# A minibinder interface on a Methylicorpusculum response regulator

The site on this response regulator from Methylicorpusculum sp. posed a mixed chemical problem. Its helices and loops presented nonpolar side chains among charged ones, so a binder had to cover the former without leaving the latter deprived of water or partners.

Target sequence: MGCRGNVRRSEPDFGSVFWFTARLGKILQKNETIKSIKSASESAEAVLRRDHSGTRILVAEDDEINRMLTHHQLLDTGLVLEFAENGKVAVEKARANRYQLIMMDIQMPEMDGIYATKAIRLLPGYAEIPIIAMTANVFSQDRQVCLDAGINDHLPKPVRTEYLYDTLLKWLEK

Starting minibinder, 68 residues: PSLAELVRKYLKNPKNRRLLVQILEAYLPEEFEKEYSNFEKYSDEEIVKVFEKHPKIFTVKFLERVFQ

Predicted starting complex, target first:
């Protein structure tokens, strides 16, 4: 029985939510034909920048090269990325800051990402925050272990840019 | 400098080779997976040629931003 819709609502900090809900009104500038053309071509990257700029994302990844890639992939989205090089740092940062989504490398040694996910789920305000696993072997991972730890979704490594944007949109729109 | 010259320059450092391979894997559309396999086994010149085959994705400006 899924009863999460009523209980997950939290108010730890309405500041960022209020800012975004004060949305710009529809901008009408005598360019209806141009507006029609633009809406037909809008990319997931553009939607992230338009609707989710300033959103804080934690990325836990122990490989320097993988962190550089992720930084570059999201450079133009307006998202505010912070990195953790291991699970312990990820928990420390989640405790000290508010993140709207966490990307967690579960391939880090000794199940570090799984343990970090469990620890983060125990922190105030993180019961419903999306945690997206990154893994090279989606089919070889124990899905029940990931679900029990509180992981919401998976991204296969290498993390393809088009899938990354779509996954972020999916979870940030909730 | 041409795209090929830039890629060759970066390939002189093994860390840059890893990043270039991951860029190819992350940015090439999924339909190209059948055309290319296992970039880790490619020679440096084969890597250069893959970048050159996709100029709509990989420009000099693109790569400079990666390595800045």
């Amino acid at each position: 029985m899924g009863c999460r819709g009523n209980v997950r609502r939290s108010e730890p900090d309405f500041g960022s939510v209020f800012w975004f809900t004060a949305r710009l009104g529809k901008i009408l500038q005598k360019n209806e034909t141009i507006k029609s053309i633009k809406s037909a071509s809008e990319s997931a990257e553009a939607v992230l920048r338009r609707d989710h700029s300033g959103t804080r994302i934690l990325v836990a990844e122990d490989d320097e090269i993988n962190r550089m890639l992720t930084h570059h992939q999201l450079l133009d989205t307006g998202l505010v990325l912070e990195f953790a090089e291991n699970g312990k740092v990820a928990v420390e940062k989640a405790r000290a800051n508010r993140y709207q989504l966490i990307m967690m490398d579960i391939q880090m040694p000794e199940m570090d990402g799984i343990y970090a996910t469990k620890a983060i789920r125990l922190l105030p305000g993180y019961a419903e925050i999306p945690i997206i696993a990154m893994t090279a072997n989606v089919f070889s991972q124990d899905r029940q272990v990931c679900l029990d730890a509180g992981i919401n979704d998976h991204l296969p490594k290498p993390v393809r840019t088009e899938y990354l944007y779509d996954t972020l949109l999916k979870w940030l729109e909730k | 400098p041409s795209l090929a010259e830039l890629v060759r320059k970066y390939l002189k450092n093994p860390k840059n080779r890893r990043l270039l391979v991951q860029i190819l894997e992350a940015y090439l559309p999924e339909e190209f997976e059948k055309e290319y396999s296992n970039f880790e086994k490619y020679s440096d010149e084969e890597i250069v040629k893959v970048f050159e085959k996709h100029p709509k994705i990989f420009t000099v400006k693109f790569l400079e931003r990666v390595f800045q």

All structures and binding effects described here were computed predictions, not experimental findings.

Initially, binder helix 2 ran across target I65, M68 and L69 toward target R160 and T161, while helix 5 met target H72 and D76. Each variant was made from the best design so far, called the template, and compared with it. Residues belong to the binder unless marked as the target's.

## Helix 2 and the adjoining loop

E30D shortened a loop glutamate that grazed target R160. The prediction for this variant was that it bound the target worse, and it was dropped. D30 formed a salt bridge with that arginine, so the contacts did not explain the decline.

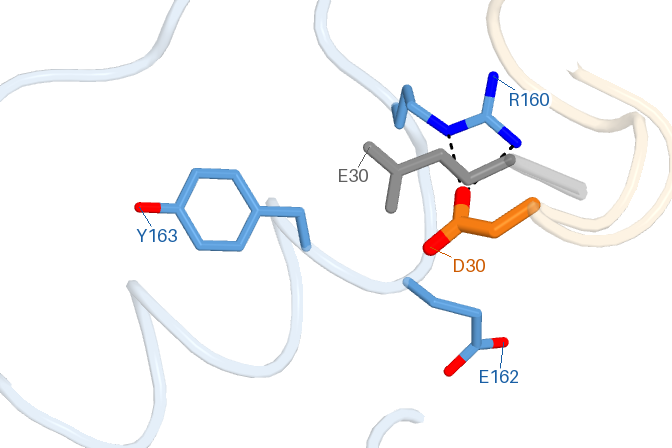
E30D, with the old side chain gray, the new one orange, and target R160, E162 and Y163 blue. In every panel, a dashed line is a polar contact in that particular model; some don't hold up in repeat predictions, and the text doesn't count them.

Q22L replaced a helix 2 glutamine that hydrogen-bonded to target N66. There was reason to expect stronger binding, and the variant became the template. L22 only brushed target I65, N66, L69 and P158, suggesting that a polar amide had been of little use in this largely nonpolar neighborhood.

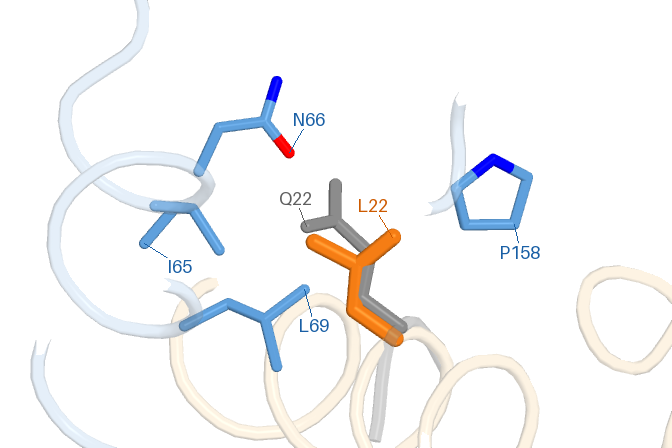
Q22L beside target I65, N66, L69 and P158.

K15S/I23M/A26E/Y27W altered helix 2. K15 had paired with target E64, I23 had grazed target L69 and H72, and Y27 had rested against target H72, Q73 and T161. A26 had sat on target L69, its backbone hydrogen-bonded to target T161. The mutations appeared to leave predicted affinity far lower. No reliable binding mode emerged; a charge at the close-fitting position 26 was one possible cause.

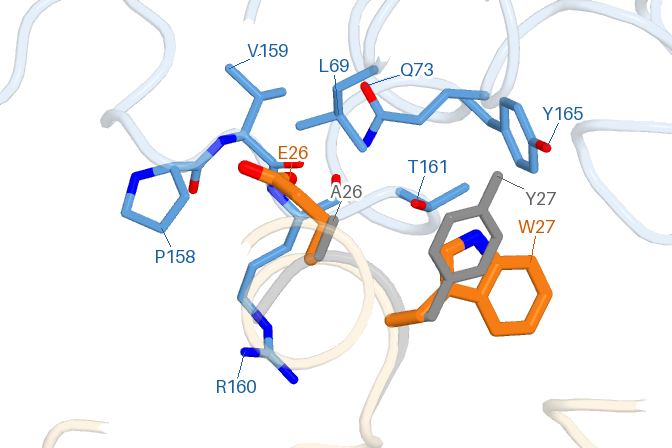
Y27W and A26E overlaid on the template's pose, near target L69, Q73 and T161.

R18K/A26K/Y27M/R65H changed A26 and Y27 along with two salt-bridging arginines: R18, paired with target D63, and R65, paired with target D76. The prediction here was much poorer binding. The binder could not be placed with confidence, and no single mutation could be blamed.

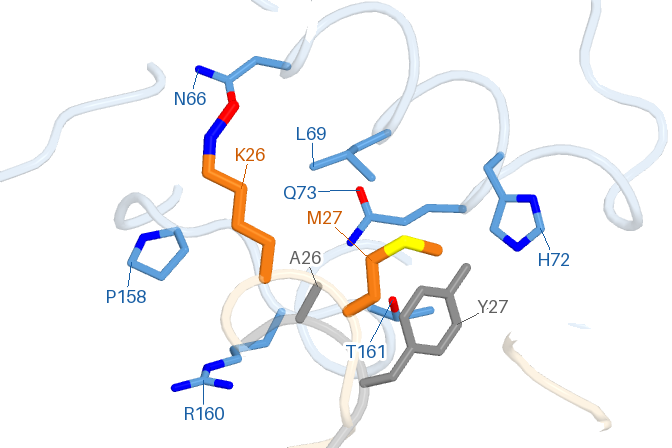
A26K and Y27M near target L69, H72, Q73 and T161.

L22A/S37E trimmed the lightly engaged L22 and replaced a helix 3 serine that lacked steady target contact. Binding was expected to be stronger, and both mutations entered the template. A22 grazed target I65 and L69, while E37 found no lasting partner. Position 22 apparently needed little bulk, although the contacts did not account for the gain.

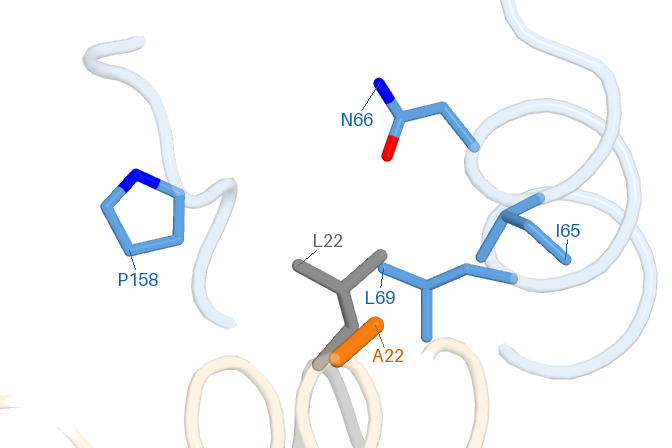
L22A beside target I65, N66, L69 and P158.

## Contacts at target P158 and H72

E25Q/V66A neutralized a glutamate lying on target P158, its backbone bonded to target R160, and shrank a valine lying on target H72. The pair seemed to leave predicted affinity higher and was carried forward. Both positions kept their contacts, while F62 gained a backbone hydrogen bond to target H72 and R65 reached target L75. The smaller A66 may have let helix 5 settle closer, but its effect was not isolated.

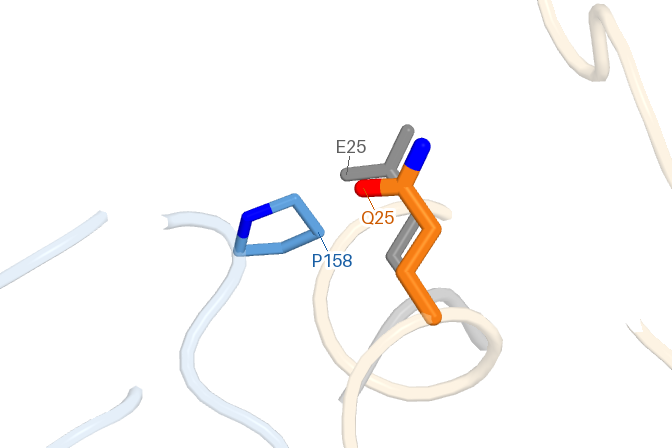
E25Q against target P158.

F62M replaced a helix 5 phenylalanine that met target H72 through packing and a backbone hydrogen bond. The model's verdict was that it bound about equally well, so the template stood. M62 kept both interactions, suggesting that an aromatic ring was not essential.

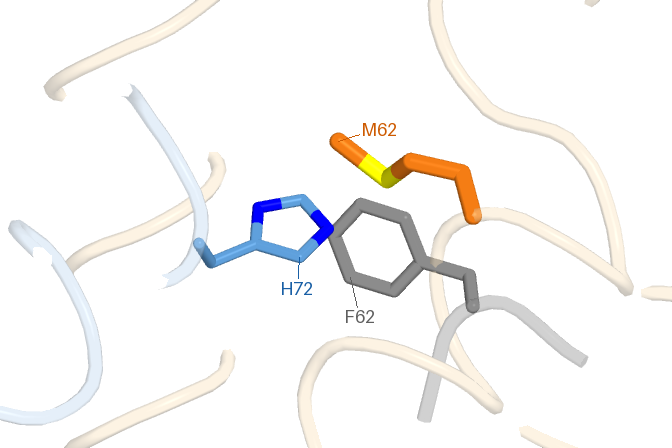
F62M against target H72.

F62L put leucine in place of the same ring on target H72. There was reason to expect far weaker binding. L62 also kept both interactions, which left the loss unexplained. Possibly flexible methionine could mimic the ring's reach where branched leucine could not.

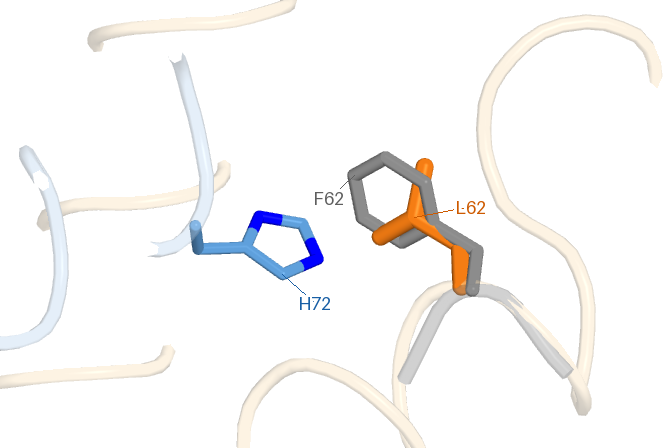
F62L against target H72.

## The nonpolar patch and its charged borders

K15R/R18M/L19I/E33K changed L19, which covered target I65, M68 and L69, together with K15, R18 and E33, which paired with target E64, D63 and R160, respectively. Predicted affinity appeared to fall sharply. No dependable complex was obtained, perhaps because M18 could not form a salt bridge and K33 would repel target R160.

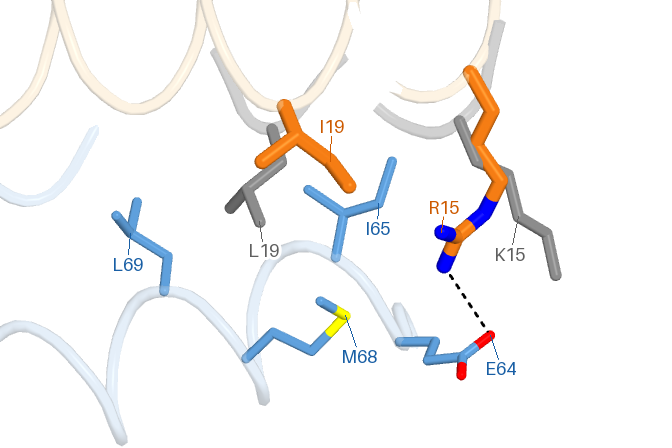
L19I and K15R near target E64, I65, M68 and L69.

In K15R/A22S/A26E/F62Y, the original lysine had paired with target E64, both alanines had touched target L69 (A22 only lightly), and the phenylalanine had met target H72. For this variant, the prediction was far worse binding. Its placement was uncertain, as with the earlier variant containing A26E, although neither isolated that mutation.

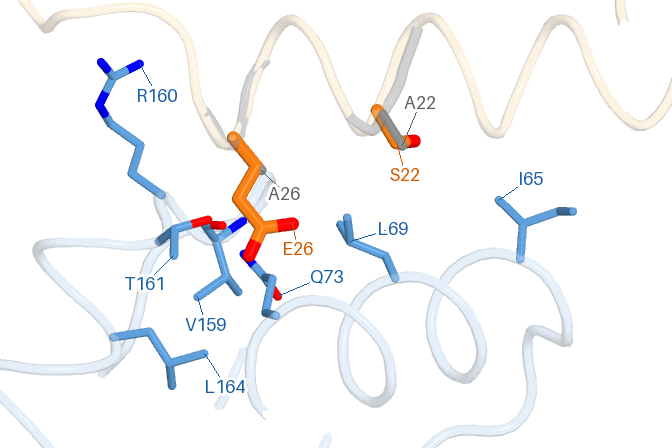
A26E and A22S overlaid on the template's pose, near target I65, L69 and T161.

I23L/L28I/E30D/Y36I centered on the region around the loop. I23 had grazed target L69, L28 had made a backbone hydrogen bond to target R160, E30 had lain against that arginine, and Y36 had lacked a steady contact. Stronger binding was expected, and this variant became the template. L23 rested on target H72. Around target R160, I28 kept the hydrogen bond, D30 formed a salt bridge and I36 added packing. Fuller enclosure of the arginine may have helped. Because E30D alone had been unfavorable, it either depended on its surroundings or was outweighed by the other mutations.

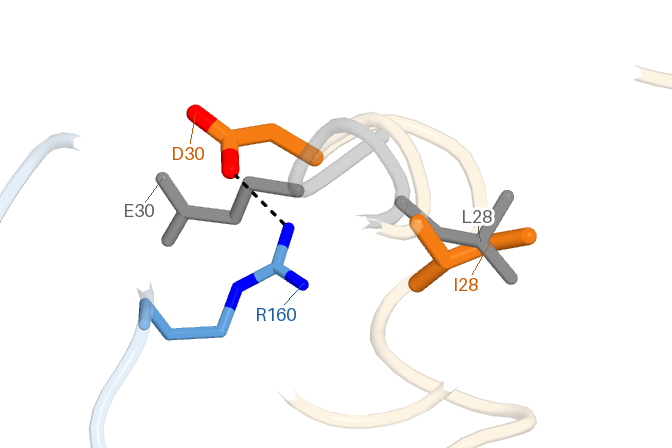
E30D and L28I around target R160.

## The end of helix 2 and neighboring helix 5

L24D/Y27T/F62Q/R65M replaced L24, which brushed target R160; Y27 and F62, which both packed against and hydrogen-bonded to target H72; and R65, which engaged target L75 and D76. These mutations seemed to leave modelled affinity far lower. No credible arrangement was found, plausibly reflecting the combined loss of two rings and a salt bridge.

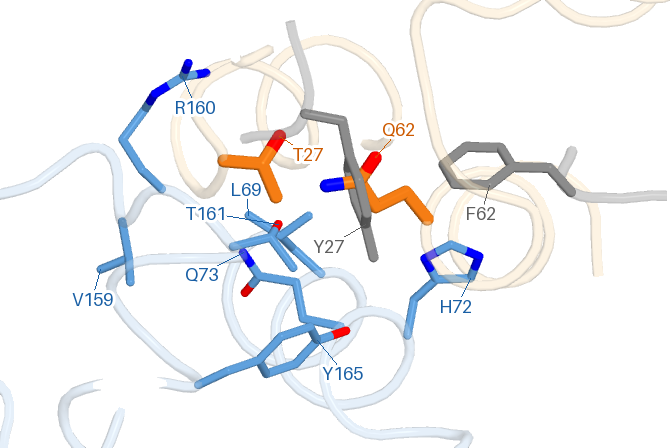
Y27T and F62Q overlaid on the template's pose, near target H72, Q73 and T161.

L19E/A26L changed two residues that lay against target L69. The computed result was a variant that bound much worse. It had no well-defined position on the target. Glutamate probably suited the nonpolar patch poorly, and leucine may have crowded the backbone contact with target T161.

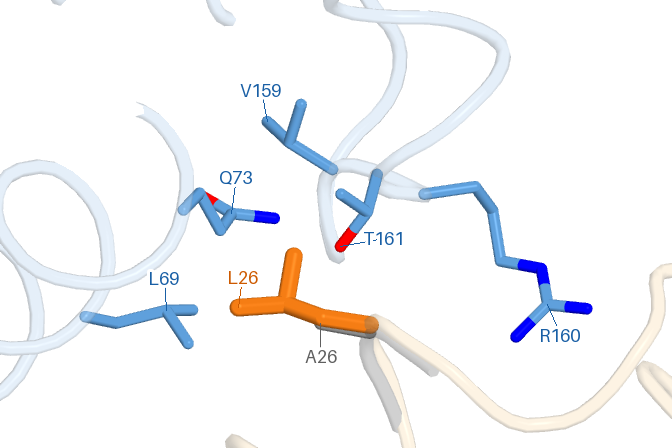
A26L overlaid on the template's pose, near target L69, R160 and T161.

Q25H/A66M replaced the residues resting on target P158 and H72, respectively. There were grounds to expect much weaker binding. H25 kept its predecessor's contacts and M66 additionally reached target L69, but the binder shifted: L19 lost target M68 and L69, and L23 lost target H72. The longer methionine may have wedged helix 2 away, though histidine could also have contributed.

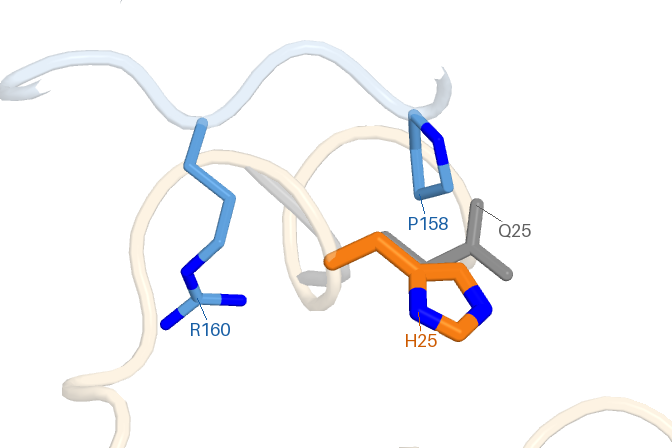
Q25H beside target P158 and R160.

A26G/R65I removed the methyl group on target L69 and the arginine that engaged target L75 and D76. Computed affinity appeared to end up far lower. G26 retained the backbone bonds to target T161, but binder I65 only grazed target H72 and L75, and L19 lost target L69. The missing salt bridge, reduced packing and glycine's low helix propensity were all plausible causes.

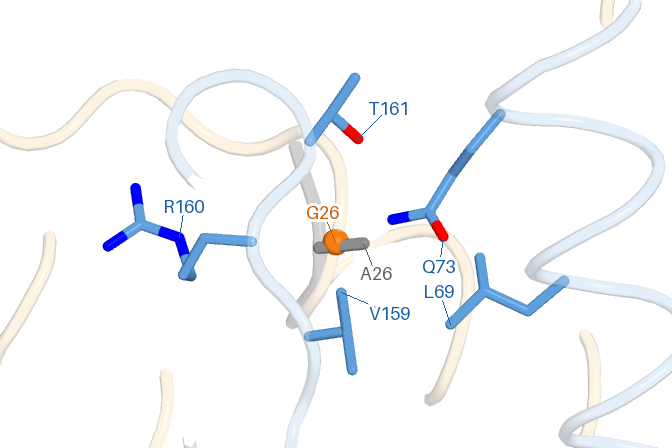
A26G near target L69, Q73 and T161.

K15E/R18K/A26L/I28V altered K15, by then only skimming target E64 and I65; R18, paired with target D63; and A26 and I28, whose backbones bonded to target T161 and R160. The prediction was that this variant bound far less well. Its docking was unresolved, consistent with crowding at position 26 or repulsion between E15 and target E64.

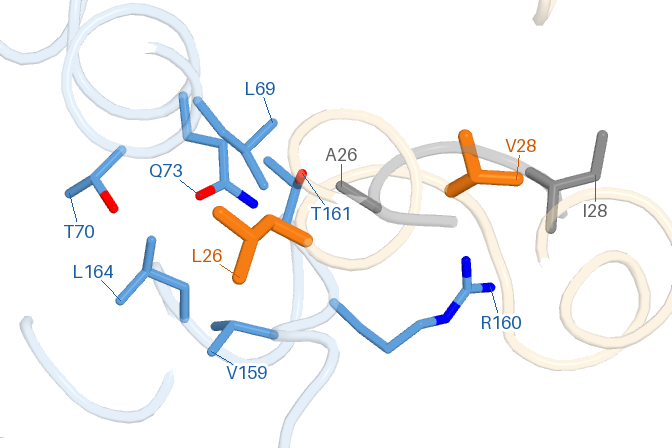
A26L and I28V overlaid on the template's pose, near target L69, R160 and T161.

A26Y changed only the alanine seated against target L69 and T161. There was reason to expect binding to weaken greatly. No trustworthy complex emerged, most likely because a ring could not fit where the two backbones met. This supported a steric reading of the earlier variants with larger residues there.

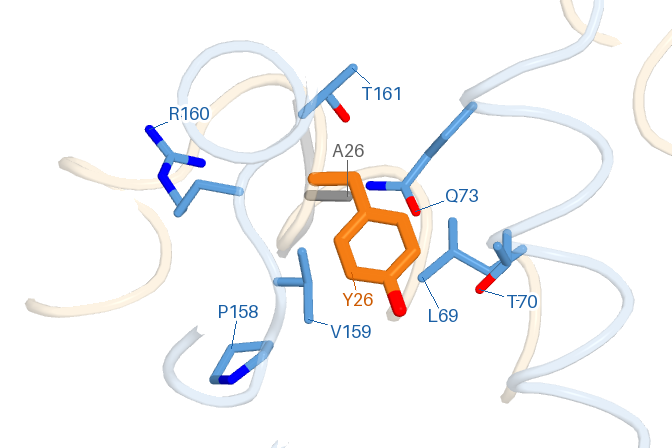
A26Y overlaid on the template's pose, near target L69, T70, Q73 and T161.

## The complete interface

The best design carried Q22A/I23L/E25Q/L28I/E30D/Y36I/S37E/V66A. It was predicted to bind far better than the starting design, with a confidently modelled interface.

Final sequence: PSLAELVRKYLKNPKNRRLLVALLQAYIPDEFEKEIENFEKYSDEEIVKVFEKHPKIFTVKFLERAFQ

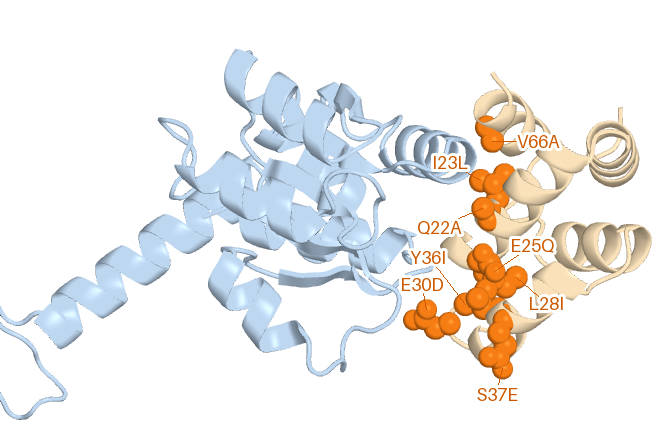
The final complex, with the target pale blue, the binder pale orange and side chains that differ from the start as orange spheres.

The predictions favored a binder whose helix 2 lay close to the target, with leucine at 19 over target I65, M68 and L69, a nonpolar residue at 22, and alanine at 26, where the backbone bonded to target T161. Target H72 was best surrounded by L23, Y27, a small residue at 66, and phenylalanine or methionine at 62. At the borders, the favored design paired R18 and R65 with target D63 and D76, rested Q25 on target P158, and met target R160 with D30, I36 and backbone hydrogen bonds.

The clearest mutations to avoid were A26Y and F62L, each sharply disfavored alone. The predictions also disfavored combinations that otherwise replaced A26, lengthened residue 66, put a charge at 19 or removed the bordering salt bridges. Close fit appeared to matter more than any one added contact.